Our target was a 4'-phosphopantetheinyl transferase superfamily protein from Entomospira, possibly a single domain of it, with this sequence: MISDVISIGHDICLIDRFEPLLYREAFLKTIFGDEELNQAESRNQYKSQYLAGSWVAKESLSKAFGLGIFDWYLPDAQWLHSQQKGGRMWFFTETCGLNPRGYIVKTSVSYESNLASAVTIVLKS

We started from a minibinder of 85 residues: SESPLPADSPEGRALIARTRRVVKRLRRAVFRQMFFGVDNAAEIRALIAEFLAMADRLPERARDLRRNGEQYARDVLEQLEREAQ

In silico complex, binder last:
Amino acid sequence: MISDVISIGHDICLIDRFEPLLYREAFLKTIFGDEELNQAESRNQYKSQYLAGSWVAKESLSKAFGLGIFDWYLPDAQWLHSQQKGGRMWFFTETCGLNPRGYIVKTSVSYESNLASAVTIVLKS
Amino acid sequence: SESPLPADSPEGRALIARTRRVVKRLRRAVFRQMFFGVDNAAEIRALIAEFLAMADRLPERARDLRRNGEQYARDVLEQLEREAQ
């Protein structure tokens, strides 16, 4: 496993950072895909937490690939809840500008109080 | 309106690359305004104008770039107008 690890990325963000952004849908589309925003709408009082989780996941992914956050298209890498998996997982389209083929991407997001934190590990497939 | 450039031509590839660079600058300016509170409205409007000047000429294989960019530009302009009121 360790010999297969290519890189790691980490990020942390205040959840409340997203409270004033909830009404700015056009600006949220800079970061989040349509399905991420759709799922966030269903979270009621946890909408900011849901979006902060997606944000730190994307930032940690960007760092793991060694890219600036705008060197790739954020909305096309969606961190989505999957009913079958019982948690969130990545959904990539080919247009995102990351090339995840040949890699295994593992991301974990945790919350504590007003913090969201994510770690992404990239492994050779 | 102008005719799209041929797919896979050097001119078409160059236009796609230039358009992607303008969209990247636009997204960054919007992000900086959103997260850091920088007033970038003039820069955002200028970048939208630059994008729209290129959009009709994009090759067919870049139709997603054109369509998504036009919708994003429209949404951002509407947001800026709401916030100016």
């Amino acid at each position: 496993m360790i010999s297969d690890v290519i890189s790691i990325g980490h990020d942390i963000c205040l959840i409340d950072r997203f409270e004033p952004l909830l009404y700015r849908e056009a600006f949220l589309k800079t970061i989040f895909g349509d399905e991420e925003l759709n799922q966030a709408e269903s979270r009621n009082q946890y909408k900011s937490q849901y979006l902060a989780g997606s944000w730190v996941a994307k930032e940690s992914l960007s760092k793991a690939f060694g890219l600036g956050i705008f060197d790739w298209y954020l909305p096309d890498a969606q961190w989505l809840h999957s009913q079958q998996k019982g948690g969130r997982m990545w959904f990539f389209t080919e247009t995102c500008g990351l090339n995840p083929r040949g890699y295994i991407v593992k991301t974990s997001v945790s919350y504590e109080s007003n913090l969201a934190s994510a770690v992404t590990i990239v492994l050779k497939s | 309106s102008e005719s799209p450039l041929p797919a896979d031509s050097p001119e078409g590839r160059a236009l796609i690359a230039r358009t992607r660079r303008v969209v990247k600058r636009l997204r960054r300016a919007v992000f900086r305004q959103m997260f850091f509170g920088v007033d970038n409205a003039a820069e955002i409007r200028a970048l939208i104008a630059e994008f729209l000047a290129m959009a009709d000429r994009l090759p067919e294989r870049a139709r997603d770039l054109r369509r998504n960019g036009e919708q994003y530009a429209r949404d951002v302009l509407e947001q800026l107008e709401r916030e100016a009121q």

The site was a largely hydrophobic patch formed by the target's F18, L21, F27, I31 and W55, all on helices, and F70 on a loop. The binder's first helix laid V30, F31, M34 and F35 across it, while its K24, R27 and R28 gathered around target F70. The third helix added polar contacts: binder Y72 hydrogen-bonded to target T30, and binder D75 and E83 formed salt bridges with target K29 and R24, respectively.

Keep in mind that every structure and outcome here was computed, so these are plausible predictions that no measurement has checked. Each candidate was built on the best design so far, the current lead, and compared with it.

The first candidate swapped E to W at position 83, on the binder's third helix, and the result was a large predicted loss in binding. The glutamate had paired with target R24, whereas the tryptophan only grazed it. Binder R27 gained hydrogen bonds to the target's backbone, but binder F31 and M34 lost touch with target I31, and binder F35 with target W55. An aromatic ring was apparently a poor substitute for the charge pair.

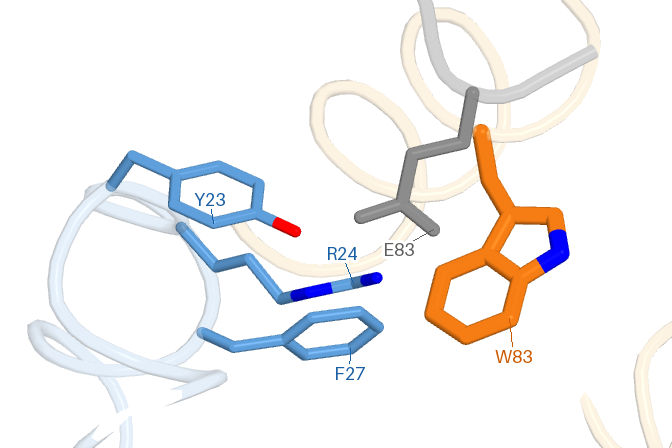
E to W at position 83 beside target Y23, R24 and F27, with the old side chain in gray, the new one in orange and the target's residues in blue. In every panel, a dashed line is a polar contact in that particular model; a bond that most other predictions lack is treated as absent in the text.

Next came F to Y at position 31 together with Q to H at position 33, both on the first helix. This candidate was a better predicted binder. The tyrosine still lay against target W55 and F70, and traded target I31 for I69. The glutamine had hardly reached target R24 and F27, while the histidine hydrogen-bonded to the former and rested on the latter. Either swap could have supplied the gain, and both were carried forward in what became the current lead.

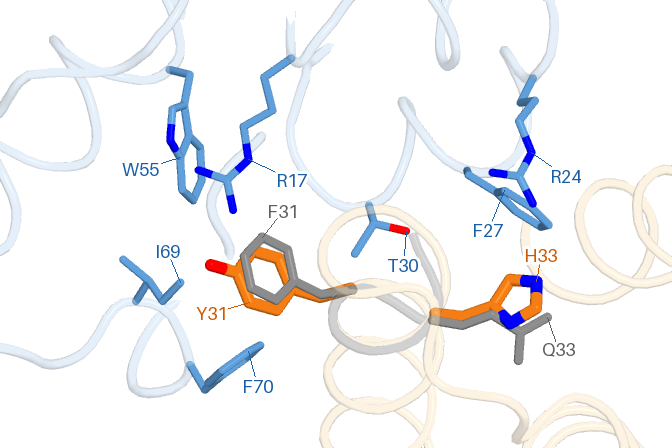
F to Y at position 31 and Q to H at position 33, with target R24, F27, W55, I69 and F70.

Swapping E to L at position 2 and F to M at position 35 left predicted binding about the same. Position 2, in a loop, had no lasting contact with the target either way. On the first helix, F35 had touched target R17, F18, L21, I31 and W55. Methionine kept only R17 and F18, though binder Y31 picked up target I31, which may have compensated. Neither swap was kept.

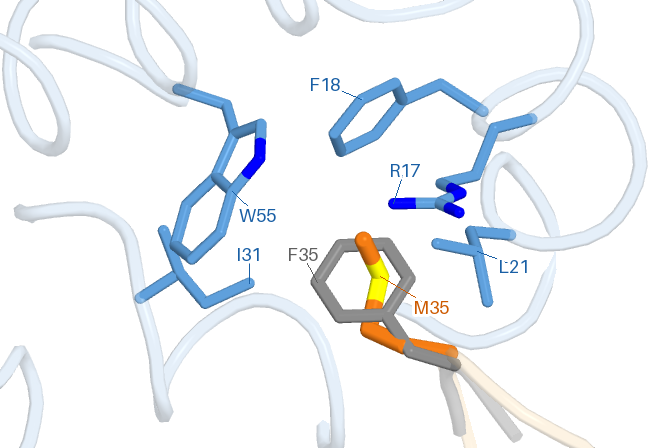
F to M at position 35, among target R17, F18, L21, I31 and W55.

The next pair, Y to I at position 31 and Y to M at position 72, was predicted to impair binding severely. The binder could no longer be placed reliably, so we had only the old contacts to reason from. Its Y31 had lain against target W55, I69 and F70, and its Y72 against target K29 and T30. Both rings were gone, along with the hydroxyl that could bond to T30, and either change might have been responsible.

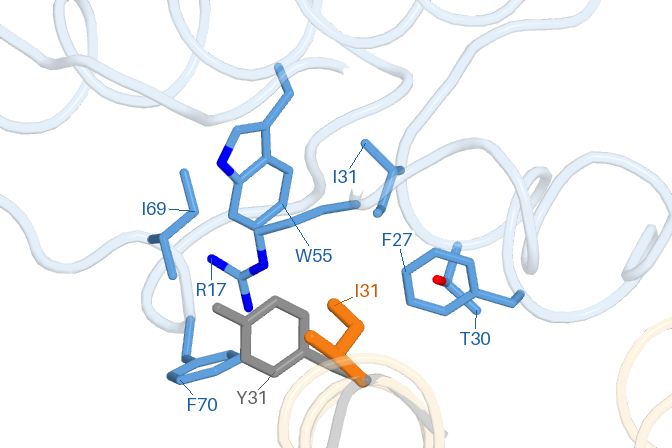
Y to I at position 31, with target I31, W55, I69 and F70.

With V to R at position 76, on the third helix, the candidate was a far poorer predicted binder. The valine had rested on target F27, and the variant had no dependable position on the target. A long, charged side chain was probably hard to accommodate where a small hydrophobic one had met that ring.

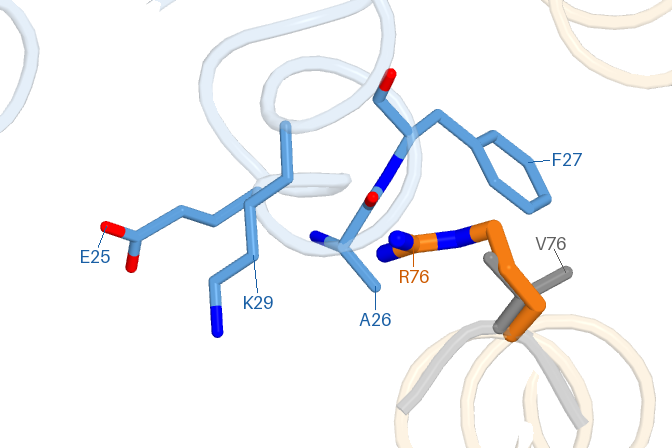
V to R at position 76, with the variant laid onto the earlier design's pose near target E25, A26, F27 and K29.

Then came K to R at position 24 and Q to M at position 79, for a large predicted loss. The lysine had leaned on target F70, and the glutamine on target R24, A26 and F27. No trustworthy arrangement emerged for the new complex. Arginine kept the charge but had a bulkier tip, and methionine gave up a polar amide, but their effects could not be separated.

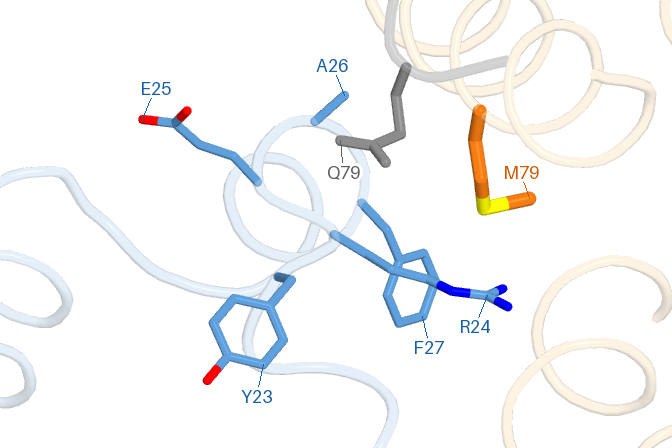
Q to M at position 79, near target R24, A26 and F27.

Combining V to L at position 76 with Q to R at position 79 made a much poorer predicted binder. Both original residues had touched target F27, and the variant's placement was uncertain. Leucine may have crowded that ring, or the new arginine may have been repelled by target R24.

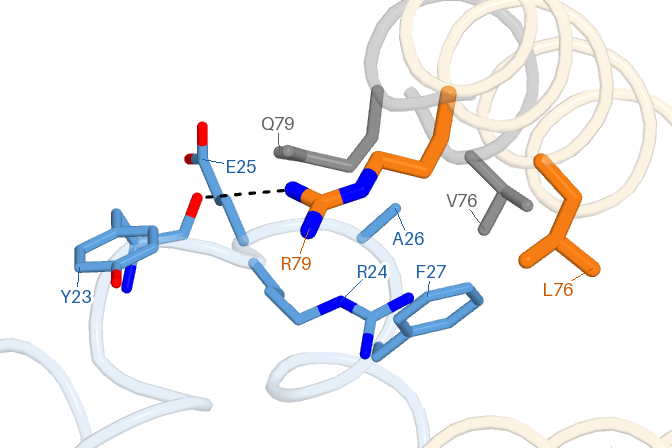
V to L at position 76 and Q to R at position 79, with target R24, E25, A26 and F27.

Another candidate swapped Y to F at position 31 and Y to F at position 72, and predicted binding fell sharply. Chemically, each residue lost only its hydroxyl, yet no convincing complex remained. Binder Y31 had touched target W55, I69 and F70, and binder Y72 had hydrogen-bonded to target T30. The starting design had docked with F31, which cast some suspicion on position 72, but that swap was never tried alone.

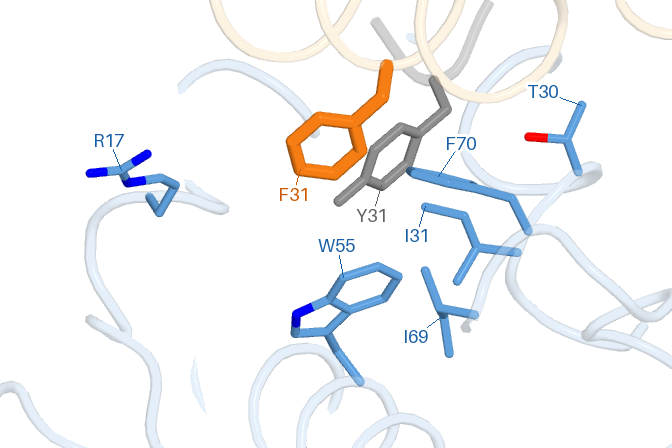
Y to F at position 31, beside target I31, W55, I69 and F70.

A single swap, F to K at position 35, brought a large predicted loss. The phenylalanine had nestled among target R17, F18, L21, I31 and W55, and with lysine the binder found no clear seat. Most likely a positive charge was unwelcome in a greasy pocket bordered by an arginine.

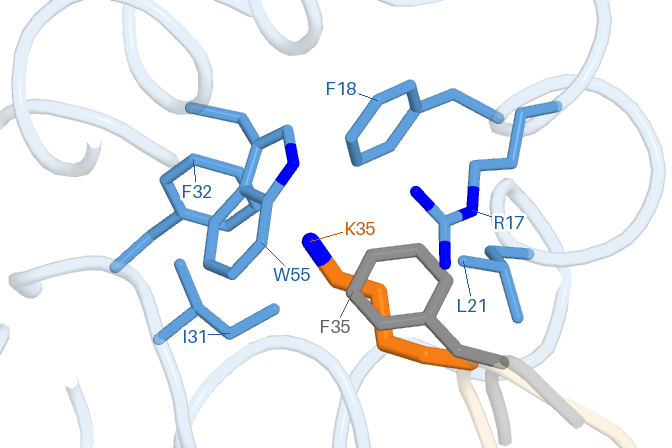
F to K at position 35, with the variant laid onto the earlier design's pose among target R17, F18, L21, I31 and W55.

What about F to Y at position 35? It was predicted to impair binding greatly, and it left no reliable picture of new contacts. Tyrosine kept the ring that had sat among target F18, L21, I31 and W55, so I would infer that its hydroxyl lacked either room or a hydrogen-bonding partner there.

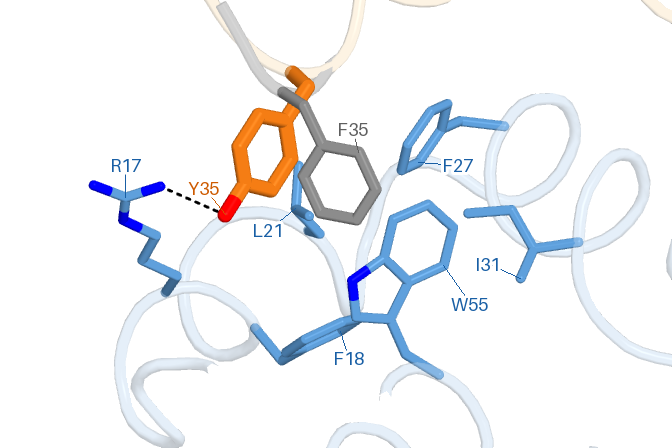
F to Y at position 35, with target R17, F18, L21, F27, I31 and W55.

Pairing F to L at position 35 with D to Q at position 75 made essentially no difference to predicted binding. Leucine held on to target R17, L21 and W55, though not F18 or I31. Glutamine replaced the salt bridge to target K29 with simple contact against A26 and K29. Elsewhere, binder R27 shifted from target T30 and Y73 toward W72 and the backbone of F70, and binder H33 lost its hydrogen bond to target R24. As with methionine, the pocket seemed to accept another nonpolar side chain. The current lead stayed as it was.

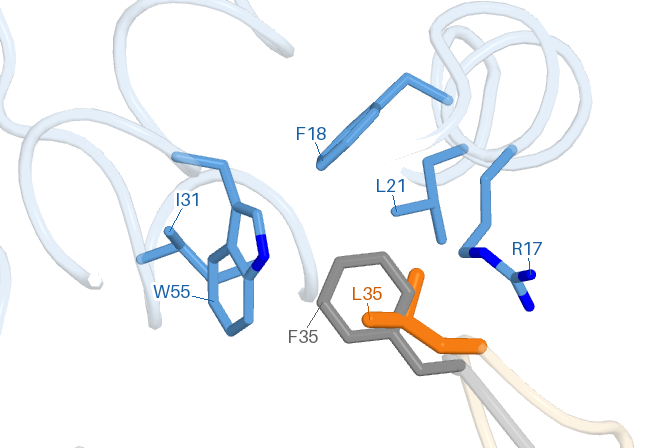
F to L at position 35, among target R17, F18, L21, I31 and W55.

The swap of Q to D at position 79 gave a far poorer predicted binder. Aspartate still touched target A26 and F27, and even formed a salt bridge with target R24. However, binder H33 lost its hydrogen bond to that arginine, and binder R27 and Y31 lost contact with target T30 and I69, respectively. Perhaps the new charge drew R24 away and disturbed the wider fit. A new salt bridge has to be weighed against what changes around it.

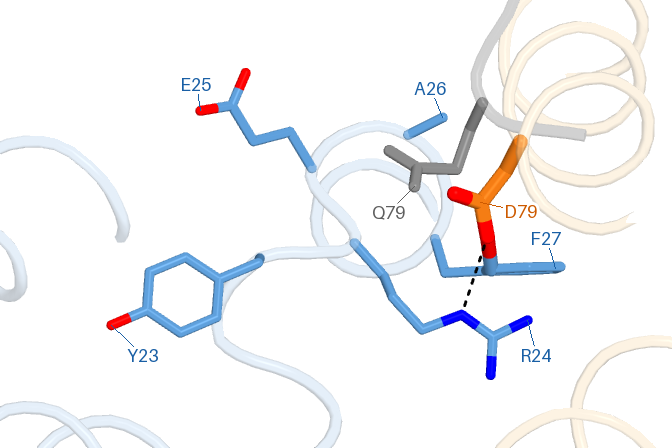
Q to D at position 79, beside target R24, A26 and F27.

Back on the first helix, M to L at position 34 produced a large predicted loss. Methionine had reached target L21, F27, L28 and I31. Leucine kept L21 and F27, but met R24 in place of L28 and I31. On the third helix, binder Y72 and E83 also slipped off target K29 and F27. Both side chains are hydrophobic, so the difference probably lay in shape, with the slender, flexible methionine reaching where branched leucine could not.

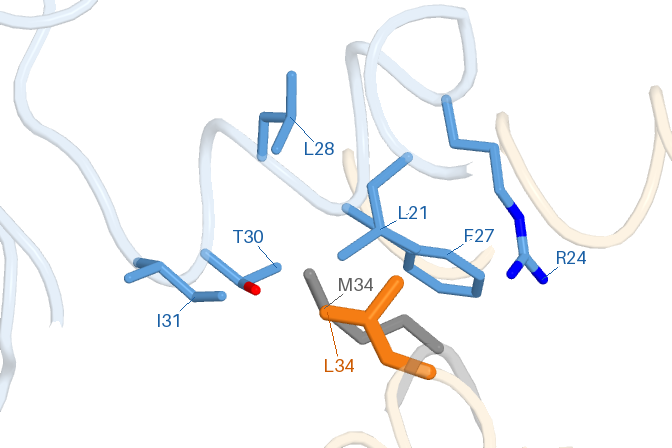
M to L at position 34, with target L21, R24, F27, L28 and I31.

Swapping M to R at position 34 along with L to M at position 80 was predicted to impair binding heavily. Both old residues had touched target F27, and the new complex could not be modelled with confidence. Putting a charge among target L21, F27, L28 and I31 was a plausible cause, although position 80 may have contributed.

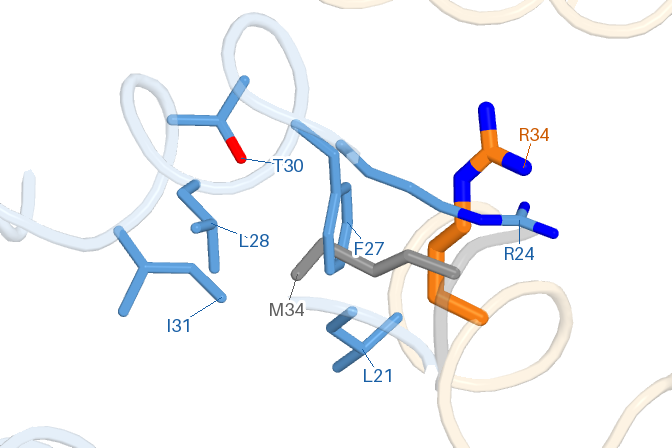
M to R at position 34, near target L21, F27, L28 and I31.

The candidate with M to W at position 34 and E to Y at position 83 was a much poorer predicted binder. Tryptophan lay against target R24 and F27, having given up L21, L28 and I31, as though too bulky for methionine's place. Tyrosine touched target R24 but could not replace the salt bridge, and binder H33 lost its hydrogen bond there too. Either swap, or both, could have accounted for the drop.

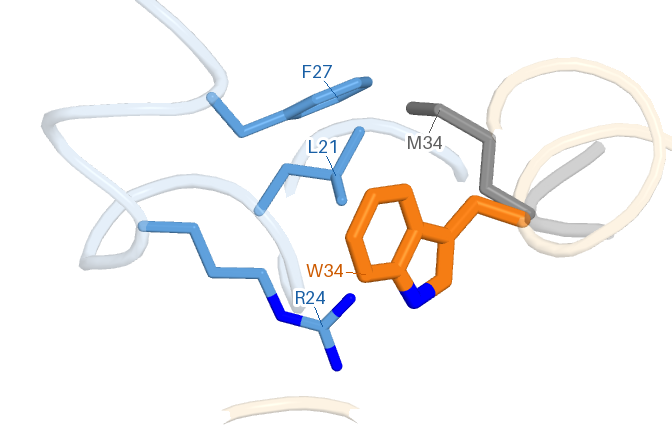
M to W at position 34, with the old binder laid onto the new pose beside target L21, R24 and F27.

Then came D to H at position 64, on the third helix, for a large predicted gain. The aspartate had made no steady contact, whereas the histidine rested on target T95. Binder N68 now met target Y73, and binder R27 left target T30 to lie against W72 and hydrogen-bond to the backbone of F70. Binder M34 and Y72 gave up contact with target L28 and K29, respectively. The benefit may have come from extending the interface along the target's loops, from removing a negative charge, or from both. This candidate became the current lead.

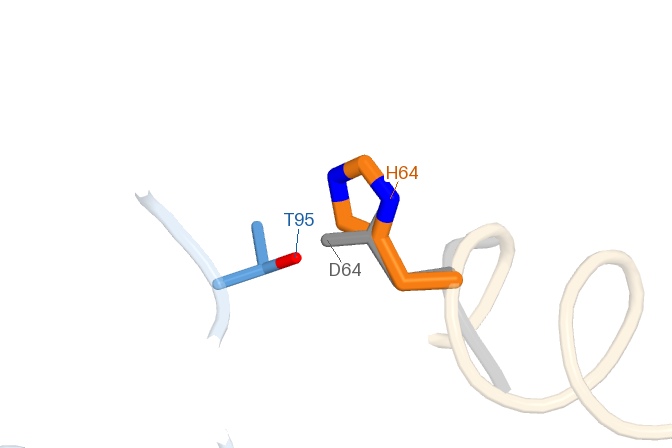
D to H at position 64, with the old binder laid onto the new pose beside target T95.

That design was the best overall, and a far better predicted binder than the start, with a confidently modelled interface. It carried F to Y at position 31, Q to H at position 33 and D to H at position 64.

Here is its sequence: SESPLPADSPEGRALIARTRRVVKRLRRAVYRHMFFGVDNAAEIRALIAEFLAMADRLPERARHLRRNGEQYARDVLEQLEREAQ

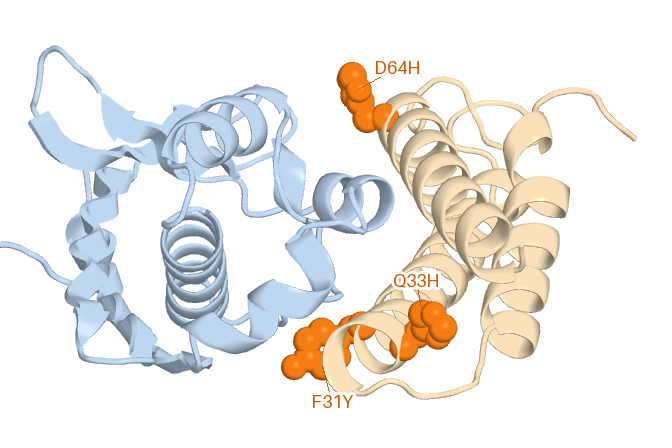
The whole final complex, with the target in pale blue, the binder in pale orange and the side chains that differ from the start as orange spheres.

So what did this target want from a binder? The predictions favored a closely fitted hydrophobic core on the first helix. That meant methionine at position 34, against target L21, F27 and I31, and a nonpolar residue at 35, where phenylalanine served and methionine or leucine was tolerated in paired swaps. They also favored tyrosine at 31, against target W55, I69 and F70, together with histidine at 33, against target F27.

On the third helix, the clearest predicted gain came from histidine at 64, facing target T95. The predictions also favored keeping a small hydrophobic valine at 76, a neutral glutamine at 79 and a glutamate at 83 to pair with target R24. Tyrosine at 72 looked worth keeping too, though only on the evidence of paired swaps. What they argued against was a positive charge in the hydrophobic contacts at 35 or 76, a ring hydroxyl at 35, a branched or bulky replacement at 34, an aspartate at 79, and an aromatic ring in place of the salt bridge at 83.